Editing an antibody against a Vagococcus DUF2187 domain

A surface that mixes exposed hydrophobic side chains with charged ones poses a double problem: a binder has to cover the greasy parts while leaving the charges either paired or in water. This site on a DUF2187 domain-containing protein from Vagococcus was such a surface, assembled from strands, loops and helices. The binder was an antibody Fv. Every structure here was predicted, and each verdict on binding came from evaluating those models rather than from a measurement.

Target sequence: MIGVNKDNVELGEKYNCKTSLLEREFSGTIIAKYENTCIVELLSCAFEDSQKALEYNNRFVIGFNDLA

Starting design: VH: EVQLVESGGGLVQPGGSLRLSCAASGFTLRFMVIHWVRQAPGKGLEWVASIDAYDGDTSYADSVKGRFTISADTSKNTAYLQMNSLRAEDTAVYYCARSFRKFPLDSGYPPLDYWGQGTLVTVSS VL: DIQMTQSPSSLSASVGDRVTITCRASQSVSSYVAWYQQKPGKAPKLLIYSASKLYSGVPSRFSGSRSGTDFTLTISSLQPEDFATYYCQQGYSLPLTFGQGTKVEIK

Backbone model:
Amino acid sequence: MIGVNKDNVELGEKYNCKTSLLEREFSGTIIAKYENTCIVELLSCAFEDSQKALEYNNRFVIGFNDLA
Amino acid sequence: EVQLVESGGGLVQPGGSLRLSCAASGFTLRFMVIHWVRQAPGKGLEWVASIDAYDGDTSYADSVKGRFTISADTSKNTAYLQMNSLRAEDTAVYYCARSFRKFPLDSGYPPLDYWGQGTLVTVSS
Amino acid sequence: DIQMTQSPSSLSASVGDRVTITCRASQSVSSYVAWYQQKPGKAPKLLIYSASKLYSGVPSRFSGSRSGTDFTLTISSLQPEDFATYYCQQGYSLPLTFGQGTKVEIK
Repeated sequence: MIGVNKDNVELGEKYNCKTSLLEREFSGTIIAKYENTCIVELLSCAFEDSQKALEYNNRFVIGFNDLA
Repeated sequence: EVQLVESGGGLVQPGGSLRLSCAASGFTLRFMVIHWVRQAPGKGLEWVASIDAYDGDTSYADSVKGRFTISADTSKNTAYLQMNSLRAEDTAVYYCARSFRKFPLDSGYPPLDYWGQGTLVTVSS
Repeated sequence: DIQMTQSPSSLSASVGDRVTITCRASQSVSSYVAWYQQKPGKAPKLLIYSASKLYSGVPSRFSGSRSGTDFTLTISSLQPEDFATYYCQQGYSLPLTFGQGTKVEIK
């Protein structure tokens, strides 16, 4: 598999995730999947991002291109 | 307004048992690690136990292994410390404190960013 | 277990003084050191994390640094409200361990 896309992303599986809302990448699990995006529940991240993640209730809308 | 409130401390005889509670508010316990840290009168801080409230993973100081059990009930946003076979040297103020979950890309653990005000446990004949 | 050896055990200083407290780890802990302030009858408060990063809401007169296994907390201009005991703590590995504390008294 060369990259992560809608067809190969799996609910409940862990991914390295990117978002412009945080400083660093974070570890998350897919809790919902849509046409162009998914909802990721943040499992862990760097301490400097942690308070911001709590403000988003540890949930982020992530495009499939921002998963690894 | 993150808060942690400990309760359940008191006077107990050696060999007795006591259960401490740590009620959290202002954040969801599910995404956090809860630690118990104790401080004997006039002494420094000693880490006692931790629980990752997300996956239930626990860790204990050697001085309390087999006697103390840490647990969490995320539906009540509360952590607990069950203390059995208590000894005089367990006399201390017991603090609960939170940290964020360990990040796999970091080699170490996050700091303890919020603490409760503590509950006194006295073990005396 | 990693031991954190803190010095001095106590000190007295005047308002406005620069105060330095040191902590030595018994082995490498990378930068995983936090500093806490504890006032009498109160719980500890986080001041510094990752050796040198200032926690949100902490006055900028507090700073931390690392040189190898030696860690330093500095108060650039001591204020009356800084009367407290200070603890370093390593978070590199379990068990988490604290220094024995430094009591700062203001004259």

Binder residues carry the prefix H: for the heavy chain or L: for the light chain, and residues without a prefix belong to the target. Numbering runs sequentially along each chain and follows no antibody scheme.

In the starting model, CDR-H3 supplied much of the contact. H:Phe100 and H:Phe103 lay against the target, H:Arg101 hydrogen-bonded to the backbone of Leu43, and H:Asp106 formed a salt bridge with Arg24. From CDR-H1, H:Arg30 paired with Glu41, while residues of both chains gathered around the helical Phe47. Each candidate was made from the working design, the best so far, and compared with it.

The first candidate changed H:proline 104 to isoleucine in CDR-H3 and L:leucine 96 to phenylalanine in CDR-L3. The proline only grazed Ser44, and the leucine had no lasting contact with the target. Predicted binding was improved, and both edits entered the working design. H:Ile104 made a backbone hydrogen bond to Ser44, while L:Phe96 stayed out of contact. H:Tyr54 gained a hydrogen bond to Glu41, H:Pro110 reached Phe47, and H:Phe31 shifted from Glu41 to Leu54. Replacing proline frees a backbone NH, which may have helped the loop meet the target strand, but neither edit was tested alone.

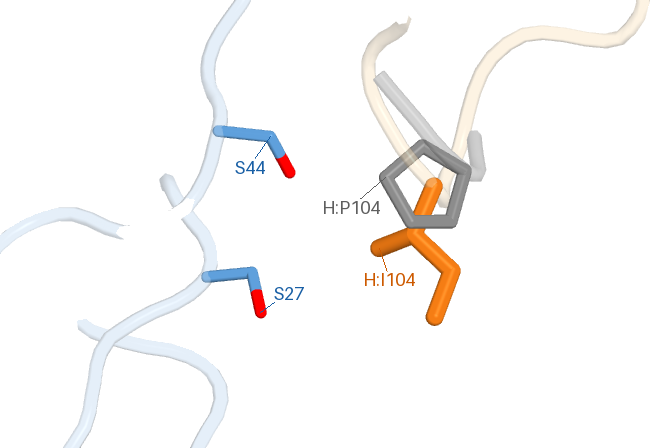
H:proline 104 to isoleucine near Ser27 and Ser44, with the old side chain gray, the new one orange and target residues blue. Only one of the repeated predictions is pictured each time, with dashes for its possible hydrogen bonds; the text goes by what most predictions agree on, which may be fewer bonds.

Next, H:phenylalanine 103 was changed to glutamine. This CDR-H3 ring had rested against Phe26, Ser44, Cys45 and Ala46. Computed binding went down sharply, and the edit was dropped. The model gave no reliable placement of the antibody, so there were no new contacts to read. A flexible polar amide was probably a poor substitute for a broad nonpolar face.

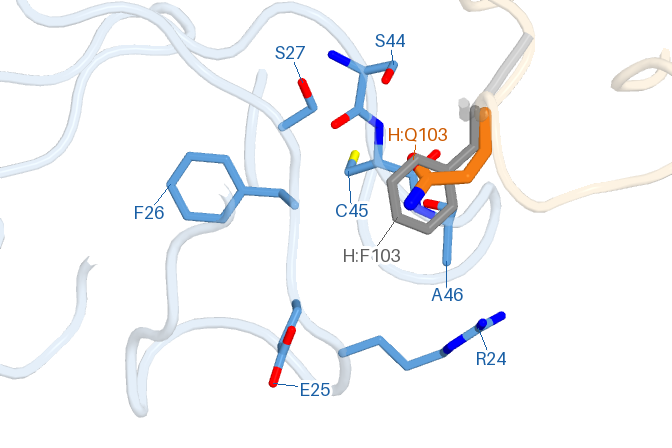
H:phenylalanine 103 to glutamine, with Arg24 through Ser27 and Ser44 through Ala46.

Another candidate took H:phenylalanine 103 to valine, putting a small hydrophobic group where the ring had met Phe26 and its neighbours. It came out far behind in the prediction and was discarded. Again the binding arrangement was uncertain. Nonpolar character alone seemed insufficient, perhaps because valine was too short to span the patch.

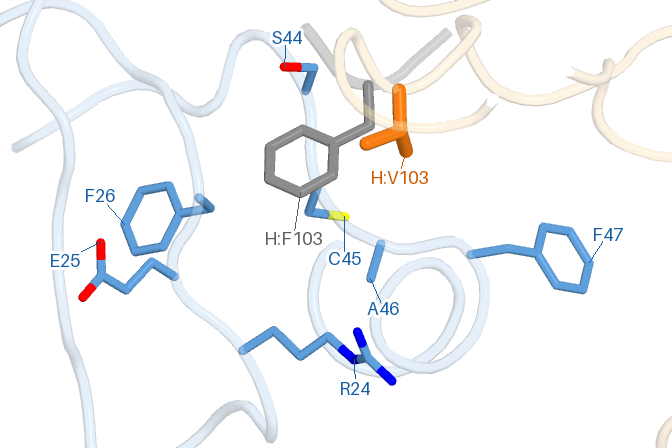
H:phenylalanine 103 to valine, with Arg24 through Phe26 and Ser44 through Phe47.

H:serine 107 to proline and H:aspartate 113 to glutamate were then made together in CDR-H3. The serine had no consistent target contact, and the aspartate lay against Phe47. The predicted effect was positive, and both were carried forward. H:Glu113 still met Phe47 and H:Pro107 stayed clear of the target, while H:Phe31 lost Leu54 and L:Tyr55 lost Phe47. These contacts did not explain the gain. Proline may have stiffened the loop, or the longer glutamate may have fitted better beside the ring, but their contributions could not be separated.

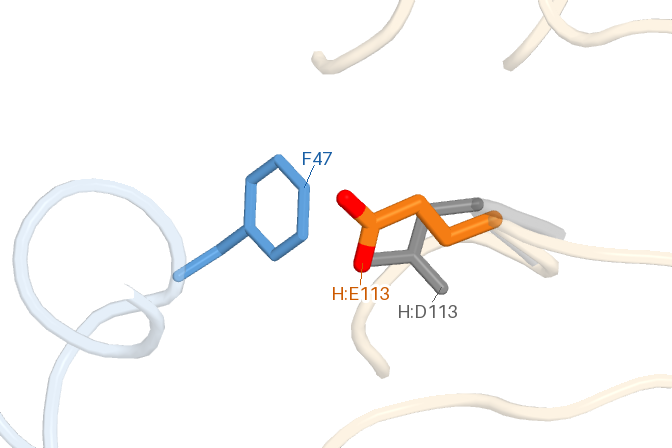
H:aspartate 113 to glutamate beside Phe47.

The following edit was H:phenylalanine 103 to isoleucine. In the working design, the ring now touched Arg24 as well as Phe26 and Ser44 through Ala46. The edit was predicted to diminish binding greatly and was not kept. No trustworthy complex emerged. Isoleucine is larger than valine, but its branched shape presumably still could not reproduce a flat aromatic surface.

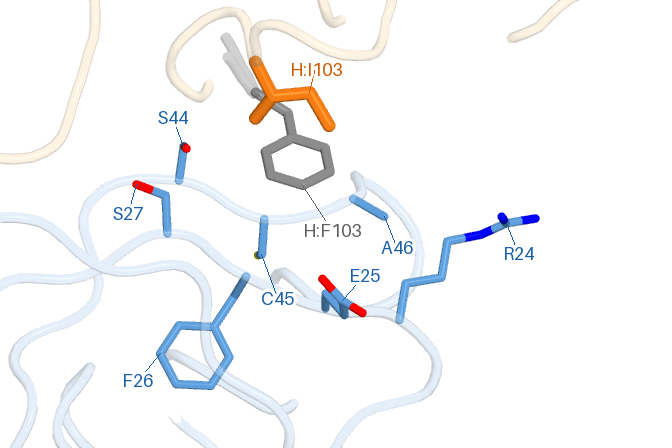
H:phenylalanine 103 to isoleucine, with Arg24 through Ser27 and Ser44 through Ala46.

At the base of CDR-H3, H:arginine 98 to leucine replaced a residue that only brushed Gln51. Predicted binding was reduced, so the arginine stayed. The leucine made no regular target contact, and H:Met32 lost its packing against Leu54. An arginine here often helps support the antibody loop, so its value may have lain in positioning other residues.

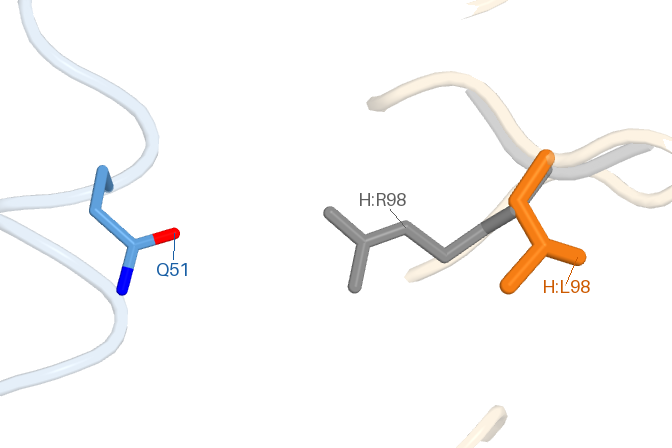
H:arginine 98 to leucine near Gln51.

One candidate combined H:isoleucine 104 to valine with H:leucine 105 to isoleucine. The former residue hydrogen-bonded to Ser44 through its backbone, and the latter lightly touched Asn16. Predicted binding was essentially unchanged, and neither edit was adopted. H:Val104 kept the hydrogen bond, as suited an interaction made by the main chain, and H:Ile105 just reached Arg24. These similar hydrophobic side chains appeared interchangeable here.

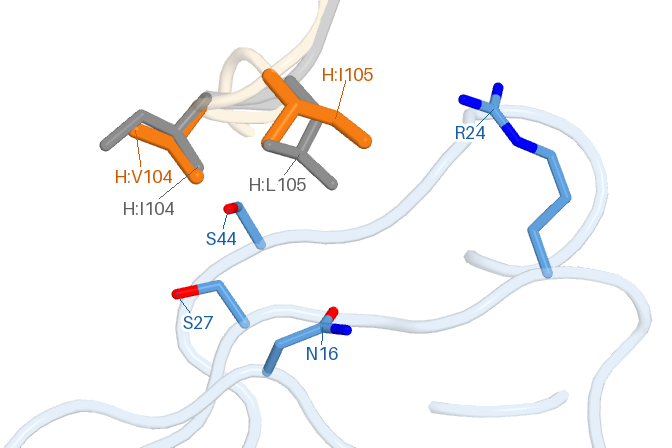
H:isoleucine 104 to valine and H:leucine 105 to isoleucine, with Asn16, Arg24, Ser27 and Ser44.

H:phenylalanine 100 to isoleucine was paired with H:aspartate 106 to leucine. The ring had covered Phe47, Ser50 and Leu54 on the target helix, and the aspartate had held the salt bridge to Arg24. The predicted effect was strongly negative, and the pair was rejected. H:Ile100 retained Phe47 and Ser50 but missed Leu54, while H:Leu106 settled against Ala46 with no charge to offer Arg24. L:Tyr55 returned to Phe47, but H:Phe31 left Asn58, and the hydrogen bonds from H:Tyr54 to Glu41 and H:Ile104 to Ser44 disappeared. Reduced helix coverage, the broken ion pair or both could have been responsible.

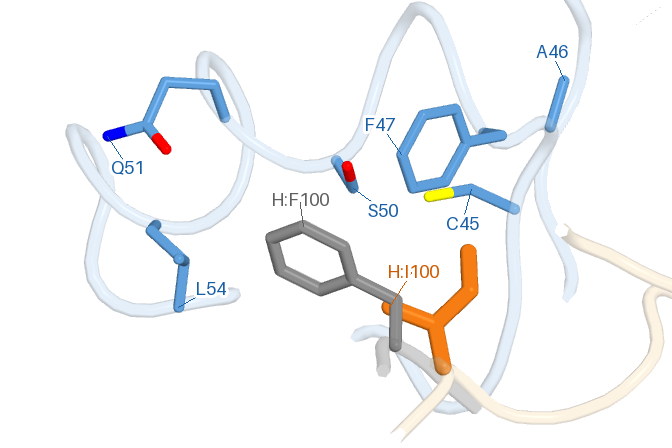
H:phenylalanine 100 to isoleucine, with Cys45 through Phe47, Ser50, Gln51 and Leu54.

H:lysine 102 to glycine removed a CDR-H3 side chain at a position that scarcely met Ser44. This candidate came out behind in the prediction and was set aside. The glycine kept that faint contact, but the backbone hydrogen bond from H:Ile104 to Ser44 was lost. Glycine widens the range of backbone conformations and may have loosened the loop right beside H:Phe103.

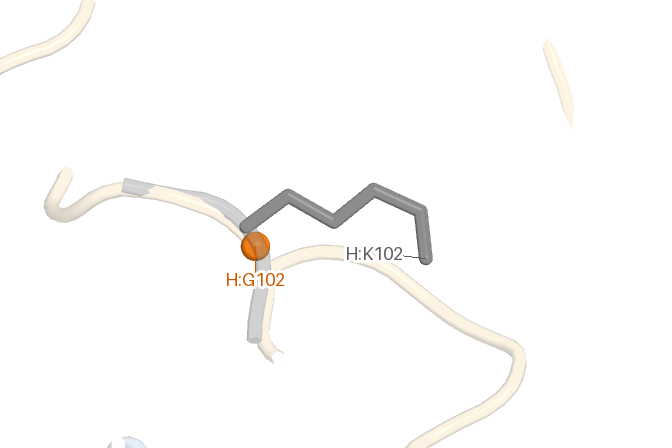
H:lysine 102 to glycine, with no target residue near enough to be drawn.

H:phenylalanine 103 to leucine offered a differently branched side chain to the patch of Arg24, Phe26 and Ser44 through Ala46. Computed binding went down steeply, and phenylalanine was retained. The antibody could not be placed with confidence. Together with glutamine, valine and isoleucine, this suggested that the patch needed the breadth and flatness of a ring.

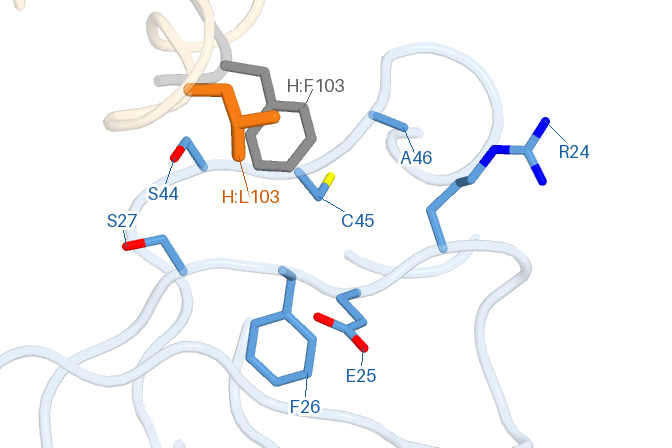
H:phenylalanine 103 to leucine, with Arg24 through Ser27 and Ser44 through Ala46.

In CDR-H1, H:phenylalanine 31 to leucine altered a residue then lying against Glu41 and Asn58. The edit was predicted to boost binding and joined the working design. H:Leu31 kept only Asn58, and L:Tyr55 regained Phe47. A smaller side chain may have sat more easily among these polar neighbours, though the contacts gave no clear explanation. The hydrogen bonds from H:Tyr54 to Glu41 and H:Ile104 to Ser44 were both lost, so neither seemed essential.

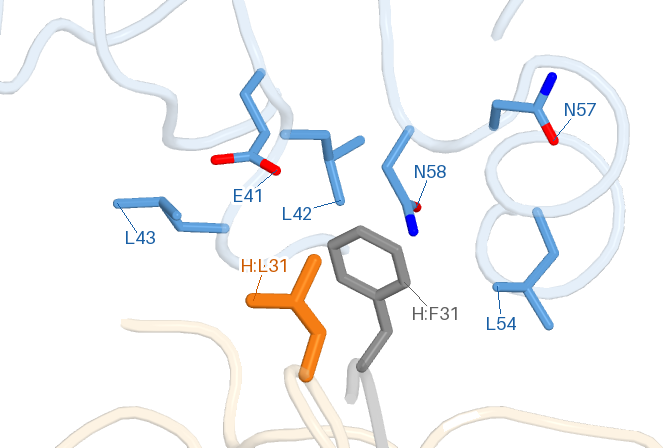
H:phenylalanine 31 to leucine, with Glu41 through Leu43, Leu54, Asn57 and Asn58.

In the light-chain framework, L:tyrosine 49 to valine shortened a residue that contacted Phe47 and Glu48. Computed binding stayed about level, and the working design kept its tyrosine. L:Val49 still touched Phe47 but not Glu48, and H:Pro110 slipped off Phe47. With other residues surrounding that ring, a smaller contribution here was apparently tolerable.

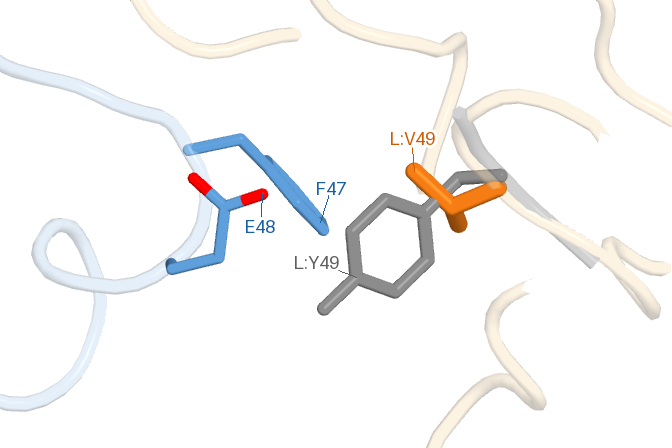
L:tyrosine 49 to valine beside Phe47 and Glu48.

H:phenylalanine 103 to arginine came with H:leucine 105 to lysine. The ring had occupied its usual patch around Phe26, and the leucine now rested on Glu25. Predicted binding was greatly reduced, and both edits were dropped. The antibody moved to a different position, with H:Arg103 against Glu13 and Tyr15, and H:Lys105 against Val4 and Asn8. Losing the ring fitted the earlier pattern, and added positive charge near Arg24 may also have hurt, although the lysine's own effect remained unknown.

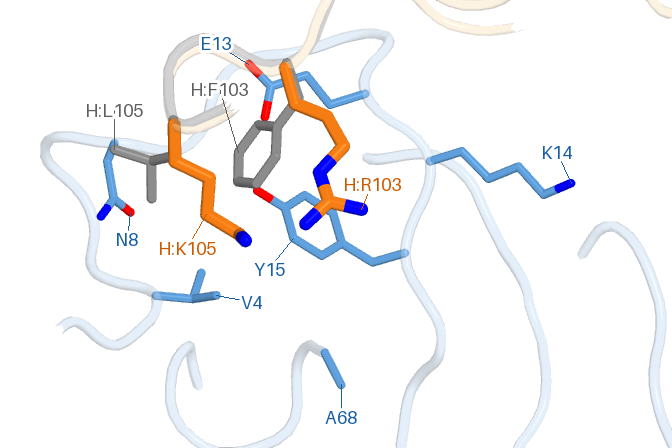
H:phenylalanine 103 to arginine and H:leucine 105 to lysine, with the old binder overlaid on the new pose near Val4, Asn8, Glu13 through Tyr15 and Ala68.

Back in CDR-H1, H:arginine 30 to lysine accompanied H:leucine 31 to tyrosine. The arginine had formed a salt bridge with Glu41, and the leucine had leaned on Asn58. The predicted effect was negative, so neither was kept. H:Lys30 hardly reached Glu41, while H:Tyr31 hydrogen-bonded to it and maintained contact with Asn58. The new hydrogen bond may have been a poor trade for the ion pair, or a bulky ring may again have suited position H:31 less well than leucine.

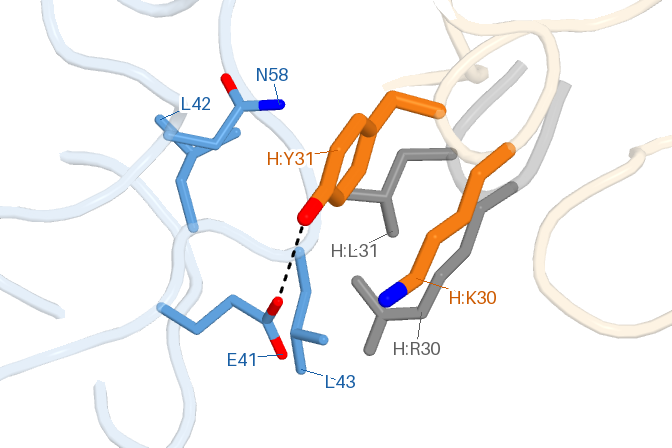
H:leucine 31 to tyrosine and H:arginine 30 to lysine, with Glu41 through Leu43 and Asn58.

H:leucine 105 to histidine put a polar ring where the leucine had packed against Glu25. The prediction showed no real change in binding, and the leucine remained. H:His105 made only a glancing contact with Asn16. As with isoleucine earlier, the result suggested a peripheral position with loose requirements.

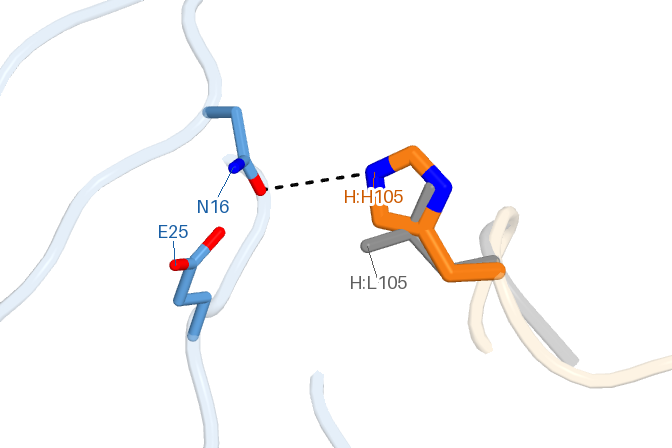
H:leucine 105 to histidine near Asn16 and Glu25.

The best design overall was the one reached with H:phenylalanine 31 to leucine, which also carried H:Ile104, H:Pro107, H:Glu113 and L:Phe96. It came out far ahead of the start in predicted binding, and its interface was modelled with confidence, including a salt bridge between L:Lys53 and Glu48.

Final design: VH: EVQLVESGGGLVQPGGSLRLSCAASGFTLRLMVIHWVRQAPGKGLEWVASIDAYDGDTSYADSVKGRFTISADTSKNTAYLQMNSLRAEDTAVYYCARSFRKFILDPGYPPLEYWGQGTLVTVSS VL: DIQMTQSPSSLSASVGDRVTITCRASQSVSSYVAWYQQKPGKAPKLLIYSASKLYSGVPSRFSGSRSGTDFTLTISSLQPEDFATYYCQQGYSLPFTFGQGTKVEIK

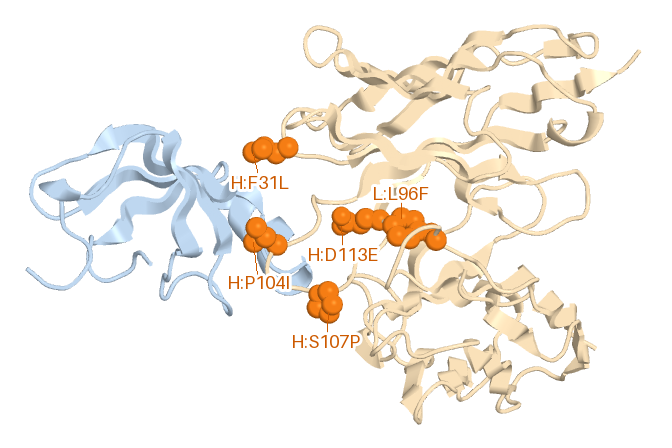
The whole final complex, with the target pale blue, the binder pale orange and side chains that differ from the start as orange spheres.

For this target, the predictions favored above all a phenylalanine at H:103, covering Arg24, Phe26 and Ser44 through Ala46. Every replacement tried there fared far worse, though other aromatics went untested. They also favored keeping H:Phe100 against the helix, H:Asp106 opposite Arg24 and H:Arg30 opposite Glu41, each on the evidence of paired edits only. The best model enclosed Phe47 with H:Phe100, H:Pro110, H:Pro111, H:Glu113, L:Tyr49 and L:Tyr55, and retained the hydrogen bond from H:Arg101 to the Leu43 backbone. At H:31, leucine was preferred to a ring, while H:105 and L:49 allowed some variation. The changes to avoid, by these predictions, were removing the H:103 ring, giving up the charge pairs, and replacing H:Arg98 with leucine or H:Lys102 with glycine, since even residues that scarcely touched the target seemed to help hold CDR-H3 in shape.